Q: The target is a hemerythrin-like domain-containing protein from Sphingomonadaceae: MIPEFCAEHRALEAQAASLLAIVSAPVPDAAAVAALRWQLAQSLLDHCQREDWLIYDRLLSSGDAIATNIAWRYRQDHGLIGPAFANYIAAWPVGRINRDWVRFRTETEALLAGLAQRIEREEQVLYTHVERILARHRSVA

The starting binder is a nanobody: QLQLVESGGGLVQAGGSMRLSCAASRNIVTFSMGWHRQAPGKQRELVAKIGVSGTSYADSVKGRFTISRDNTKNTVYLQMNSLKVEDTAVYYCAARDFFTRDDYWGQGTQVTVSS

Predicted complex (target, then binder):
């Protein structure tokens, strides 16, 4: 389970790297942005839904006070990324991307900085606690 | 492409303070930034790092050096206090993009601490 989520992070990072390469170029390429932004949004939505189902819902229903506190804290930040991506996509139709490339680059970089922070926190803190809790449940049984 | 230009180096007496700056040519919000140093005849070593969410320091500089960043100015700083002769080195600014894993280096700035 945790290795699968880490593999999903690597795929998101690769898609984000491709998007960064496009927006870093001096010439607007809204068609390339649209294709890659769609792929990244779908991958992120699927990833977040799997985390909700397989990690957060399990921690919140575990009866373990430490697990519940971790899930509550991380779920609040987790829930912000989906709406942020939706707002970003809605704010940046193709016409605006072409007209305001430099601002689009800056906002894309800011959005992806948020994704980077989430990935880092999940792997360094959240997933470590999840592994400990799952191992503890197996050992007690 | 990211270009890094260090400034603020020079000569300082032991016990003194100095602040290094690293100006980046573009937005650094997705970058991990750091300072490395290389003394004559020694290997380059990490001094301080500021990632997307945290900082770390070499043991030899903990409590004396502080790394910080101002993303609105695309600049990273190294505040060096209580300088020792052993801190004499060329100091390099380094950056690594979180997503692309590309590394970038400045040309370095000399810091000389005299007794």
């Amino acid at each position: 389970m945790i290795p699968e989520f880490c593999a999903e992070h690597r795929a998101l990072e690769a898609q984000a790297a491709s998007l960064l390469a496009i927006v870093s170029a001096p010439v607007p390429d809204a068609a390339a942005v649209a294709a890659l932004r769609w792929q990244l949004a779908q991958s992120l939505l699927d990833h977040c839904q799997r985390e909700d189902w397989l990690i957060y819902d399990r921690l919140l229903s575990s009866g373990d006070a430490i697990a519940t506190n971790i899930a509550w804290r991380y779920r609040q930040d987790h829930g912000l990324i989906g709406p942020a991506f939706a707002n970003y996509i809605a704010a940046w139709p193709v016409g605006r991307i072409n007209r305001d490339w430099v601002r689009f680059r800056t906002e894309t970089e800011a959005l992806l900085a948020g994704l980077a922070q989430r990935i880092e926190r999940e792997e360094q803190v959240l997933y470590t606690h999840v592994e400990r809790i799952l191992a503890r449940h197996r050992s007690v049984a | 492409q990211l270009q890094l230009v260090e400034s603020g180096g020079g000569l300082v007496q032991a016990g003194g303070s100095m602040r290094l700056s690293c100006a980046a040519s573009r937005n650094i919000v997705t970058f991990s930034m750091g300072w490395h140093r290389q003394a004559p005849g020694k290997q380059r070593e990490l001094v301080a790092k500021i990632g997307v969410s945290g900082t770390s320091y070499a043991d030899s500089v903990k409590g004396r050096f502080t790394i910080s960043r101002d993303n609105t100015k695309n600049t990273v700083y190294l505040q060096m206090n209580s300088l020792k002769v052993e801190d004499t080195a060329v100091y390099y600014c380094a950056a690594r993009d979180f997503f692309t894993r590309d590394d970038y280096w400045g040309q370095g700035t000399q810091v000389t601490v005299s007794s």

Where do they meet?

A: On a helical surface of the target. All structures and outcomes here are computed predictions, not measurements, and numbering is sequential along each chain. In the binder's CDR1 loop, N27, V29 and T30 lie against target E109, L112 and A113. In CDR2, V52 and S53 meet target A116, Q117 and E120. In CDR3, F98 and F99 cover a largely nonpolar patch, and R101 pairs with target E13.

Q: In what direction, if any, would F98→M in the binder move predicted binding?

A: Downward. F98 rests against target E13, A116 and I119, whereas methionine leaves the binder without a reliable placement. A flexible chain may be a poor substitute for the flat ring. The start remains the working design.

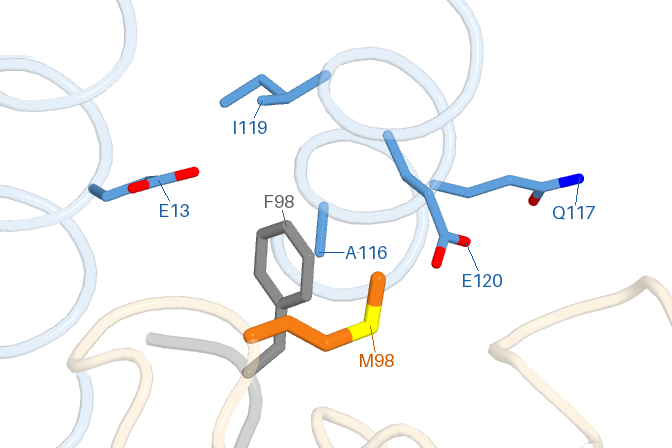
F98→M near target E13, A116 and I119, with the old side chain gray, the new one orange and target residues blue. Throughout, dashed lines are the polar contacts of just the one model drawn; the text goes by what most predictions agree on, which may be fewer bonds.

Q: Is the V29→A mutant predicted to strengthen or weaken binding?

A: Neither; it stays about the same. Valine touches target E109 and A113, while alanine only grazes A113, and binder N27 loses its hydrogen bond to E109. These contacts seem to matter little, and V29 stays.

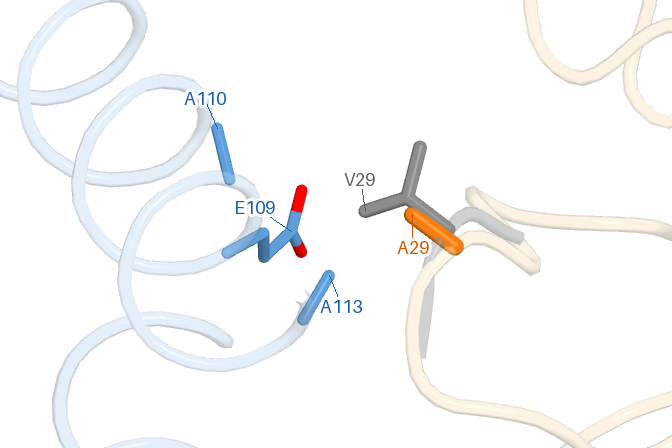
V29→A beside target E109, A110 and A113.

Q: For R101→H, which way does any change in predicted binding go?

A: Upward. Arginine forms a salt bridge with target E13 but sits near the like charge of target R10. Histidine, shorter and mostly neutral, hydrogen-bonds to E13, probably with less repulsion. Binder R26 also gains a salt bridge to target E109, which may contribute. This mutant becomes the working design.

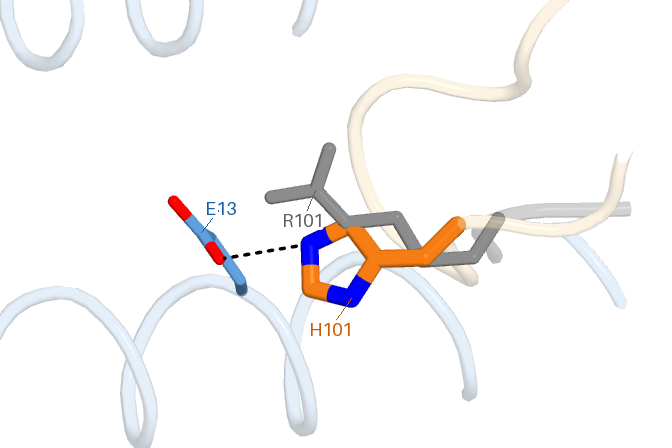
R101→H beside target E13.

Q: How, if at all, would F99→W move modelled binding?

A: Sharply downward. F99 nestles among target E13, A16, A17, L20, L112 and A116. With tryptophan, no dependable arrangement emerges, perhaps because the double ring is too large for that space. F99 stays.

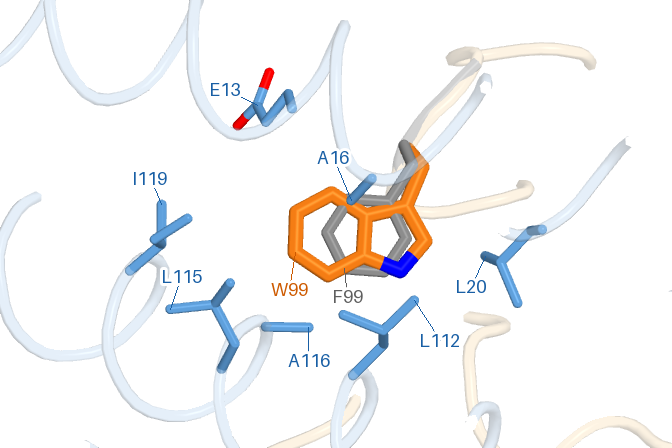
F99→W among target E13, A16, L20, L112 and A116.

Q: Is F98→I predicted to strengthen or weaken binding?

A: To weaken it greatly. Phenylalanine's packing against target E13, A116 and I119 gives way to an uncertain complex. Isoleucine is also nonpolar, so hydrophobicity alone appears insufficient, and F98 is kept.

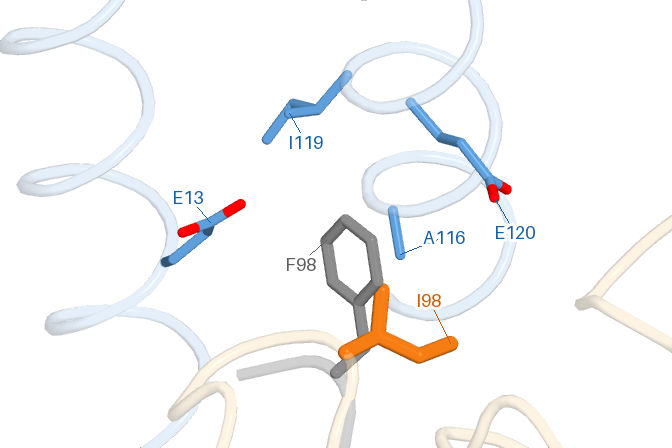
F98→I near target E13, A116, I119 and E120.

Q: For S53→H, what is the direction of any change in computed binding?

A: Downward. Histidine keeps the backbone hydrogen bond to target E120 and the contact with R121, but loses serine's side-chain bond to E120 and its contact with Q117. The small hydroxyl seems better placed to meet the carboxylate, so S53 stays.

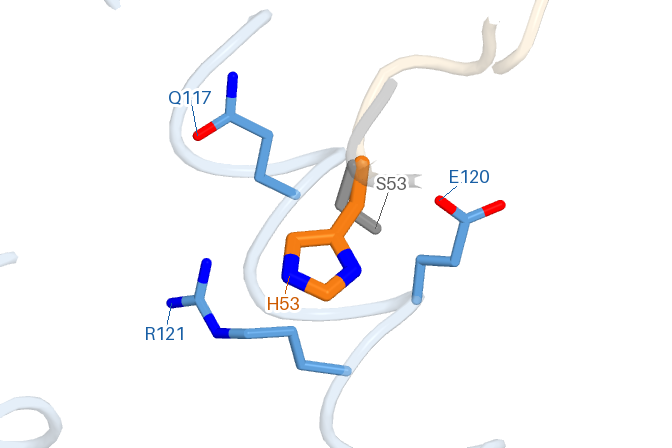
S53→H beside target Q117, E120 and R121.

Q: Which way, if either, would T100→W move predicted binding?

A: Far downward. This CDR3 threonine only brushes target A17, yet the tryptophan mutant cannot be placed with confidence. There may be too little room beside the helix, or the loop may need threonine for its shape. T100 is retained.

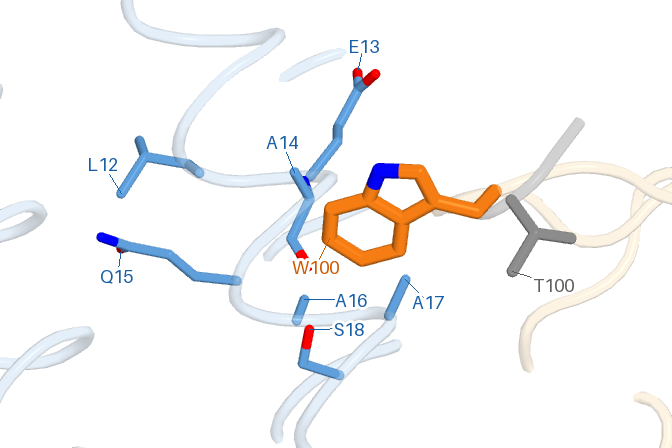
T100→W laid onto the earlier design's pose, near target E13, A16, A17 and S18.

Q: Is G51→Y expected to strengthen or weaken binding?

A: To weaken it greatly. G51 in CDR2 hardly reaches target E120, and with tyrosine the binding geometry is unresolved. A ring where there was no side chain could crowd or distort the loop. Glycine stays.

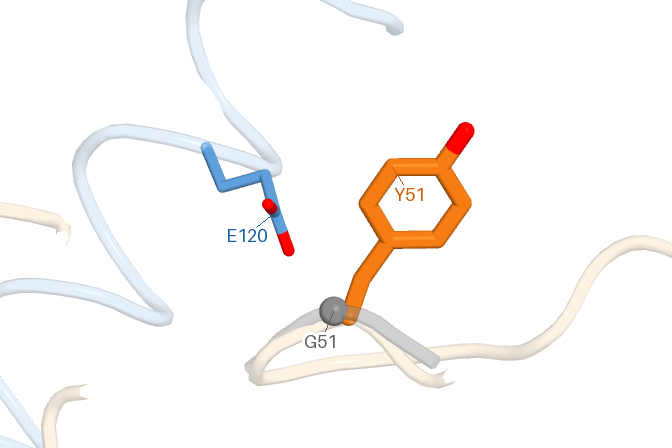
G51→Y beside target E120.

Q: For F98→Q, which way does predicted binding shift, if at all?

A: Steeply downward. The ring's contacts with target E13, A116 and I119 have no trustworthy counterpart in this mutant. A polar amide probably suits the alanine and isoleucine poorly, and the substitution is dropped.

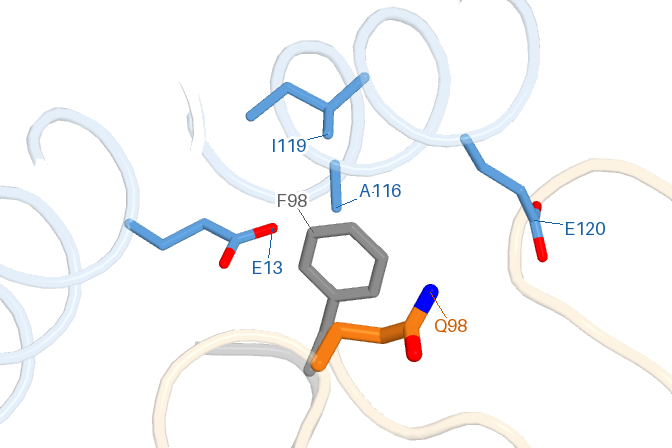
F98→Q near target E13, A116, I119 and E120.

Q: In what direction, if any, would F98→W move computed binding?

A: Far downward. Tryptophan is aromatic too, but the binder finds no settled position with it. The space by target E13, A116 and I119 appears selective for size and shape, so F98 remains.

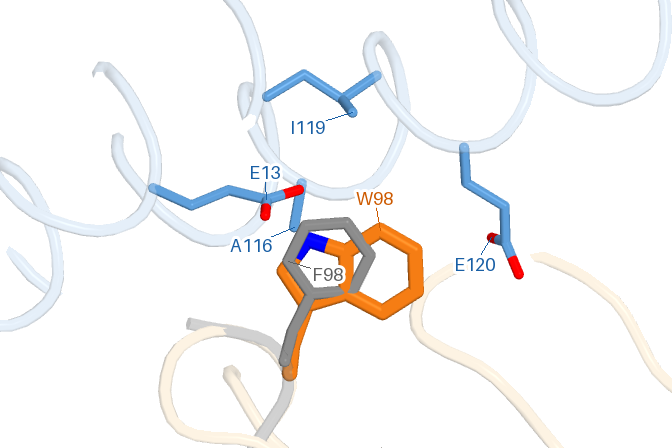
F98→W near target E13, A116, I119 and E120.

Q: Is the F99→V mutant predicted to bind more strongly or more weakly?

A: Much more weakly. Phenylalanine bridges the target helix bearing A16 and L20 and the one bearing L112 and A116. Valine yields no convincing complex and is probably too short to span them. F99 is kept.

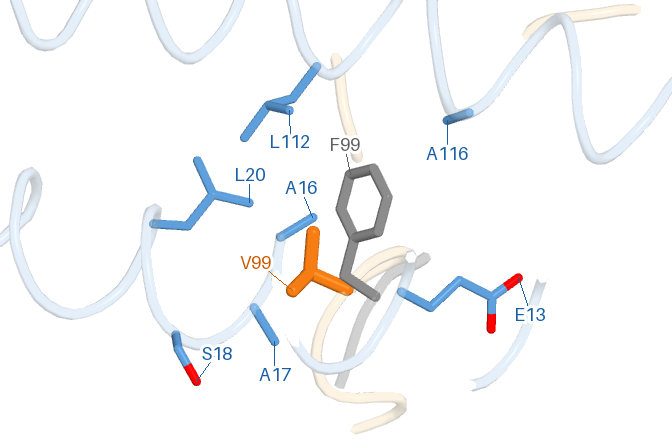
F99→V laid onto the earlier design's pose, among target A16, A17, L20, L112 and A116.

Q: For V52→F, what is the direction of any change in modelled binding?

A: Strongly upward. Phenylalanine keeps valine's contacts with target A116, Q117 and E120 and the backbone hydrogen bond to Q117, and adds a backbone bond to E120. The broader ring may seat CDR2 more snugly on the helix. Elsewhere, binder T30 gains contact with target E109, while binder V29 loses target A113. F52 joins H101 in the working design.

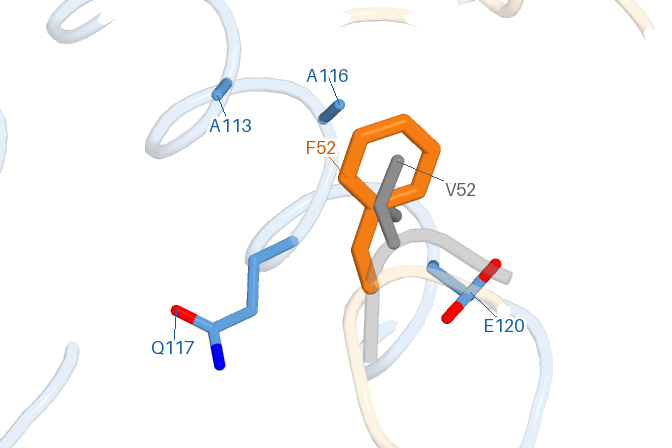
V52→F against target A113, A116, Q117 and E120.

Q: How, if at all, would F98→Y move predicted binding?

A: Downward. Tyrosine still touches target E13 and A116 and adds a hydrogen bond to E13, but loses I119, while binder H101 loses its own bond to E13. Binder V29 regains target A113 and binder S53 bonds to target Q124, apparently without compensating. The hydroxyl may shift the ring and compete with H101. F98 stays.

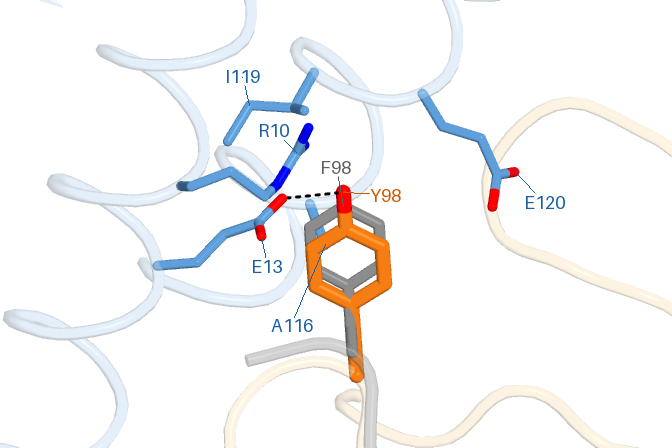
F98→Y near target R10, E13, A116 and I119.

Q: Is V29→I predicted to strengthen or weaken binding?

A: Neither; it is about level. Valine now touches only target E109, and isoleucine reaches A113 as well. As with alanine, contact here seems to count for little, so the working design keeps V29.

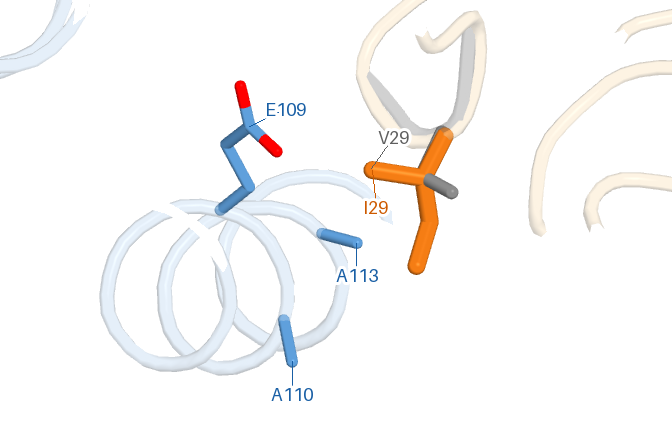
V29→I beside target E109, A110 and A113.

Q: For N27→R, which way does any change in expected binding go?

A: Upward. Both side chains lie against target E109, but arginine replaces asparagine's hydrogen bond with a salt bridge. Pairing opposite charges plausibly explains the gain, and R27 enters the working design.

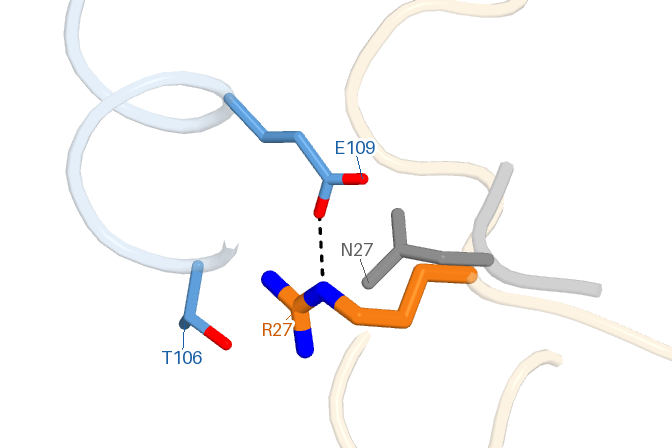
N27→R beside target T106 and E109.

Q: In what direction, if any, would T100→Y move predicted binding?

A: Sharply downward. Where threonine skims target A17, tyrosine presses against it and hydrogen-bonds to the backbone of A17 and A21. These added contacts do not explain the loss, though the tryptophan result also suggests that bulk is unwelcome here. T100 stays.

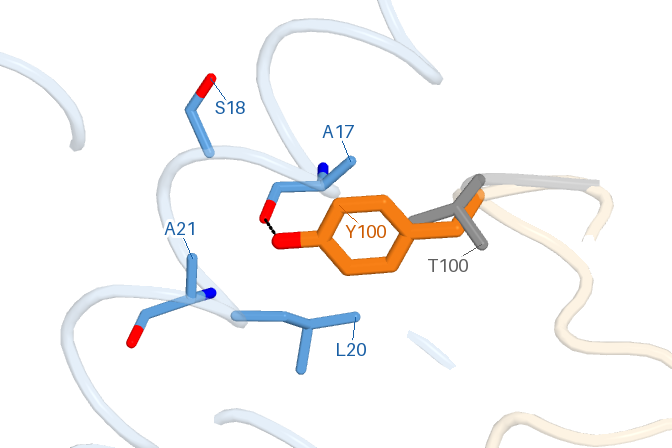
T100→Y near target A17, S18, L20 and A21.

Q: Which design is best overall?

A: The one carrying N27→R, V52→F and R101→H. It is predicted to bind far better than the start, with a confidently modelled interface.

Its sequence is: QLQLVESGGGLVQAGGSMRLSCAASRRIVTFSMGWHRQAPGKQRELVAKIGFSGTSYADSVKGRFTISRDNTKNTVYLQMNSLKVEDTAVYYCAARDFFTHDDYWGQGTQVTVSS

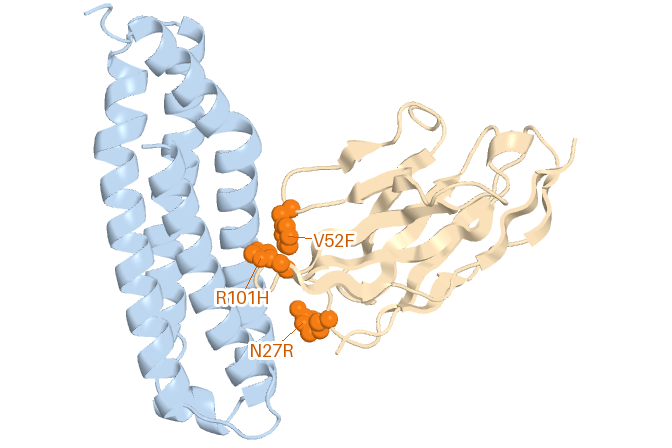
The whole final complex, with the target pale blue, the binder pale orange and the side chains that differ from the start as orange spheres.

Q: What does this target want from a binder?

A: The predictions favor phenylalanine at binder positions 98 and 99, covering the nonpolar patch formed by target A16, A17, L20, L112, A116 and I119. Every replacement tried at either position fares worse, even an aromatic one. They also favor phenylalanine at binder position 52, lying along target A113, A116, Q117 and E120.

Around that core, they favor polar partners for the target's glutamates: binder R26 and R27 for E109, the small S53 for E120, and H101 for E13, where nearby target R10 may penalize a positive charge. Binder position 29 tolerates alanine, valine or isoleucine. The things to avoid are large aromatics at binder positions 51 and 100, histidine at 53, and extra hydrogen bonds that come at the cost of core packing.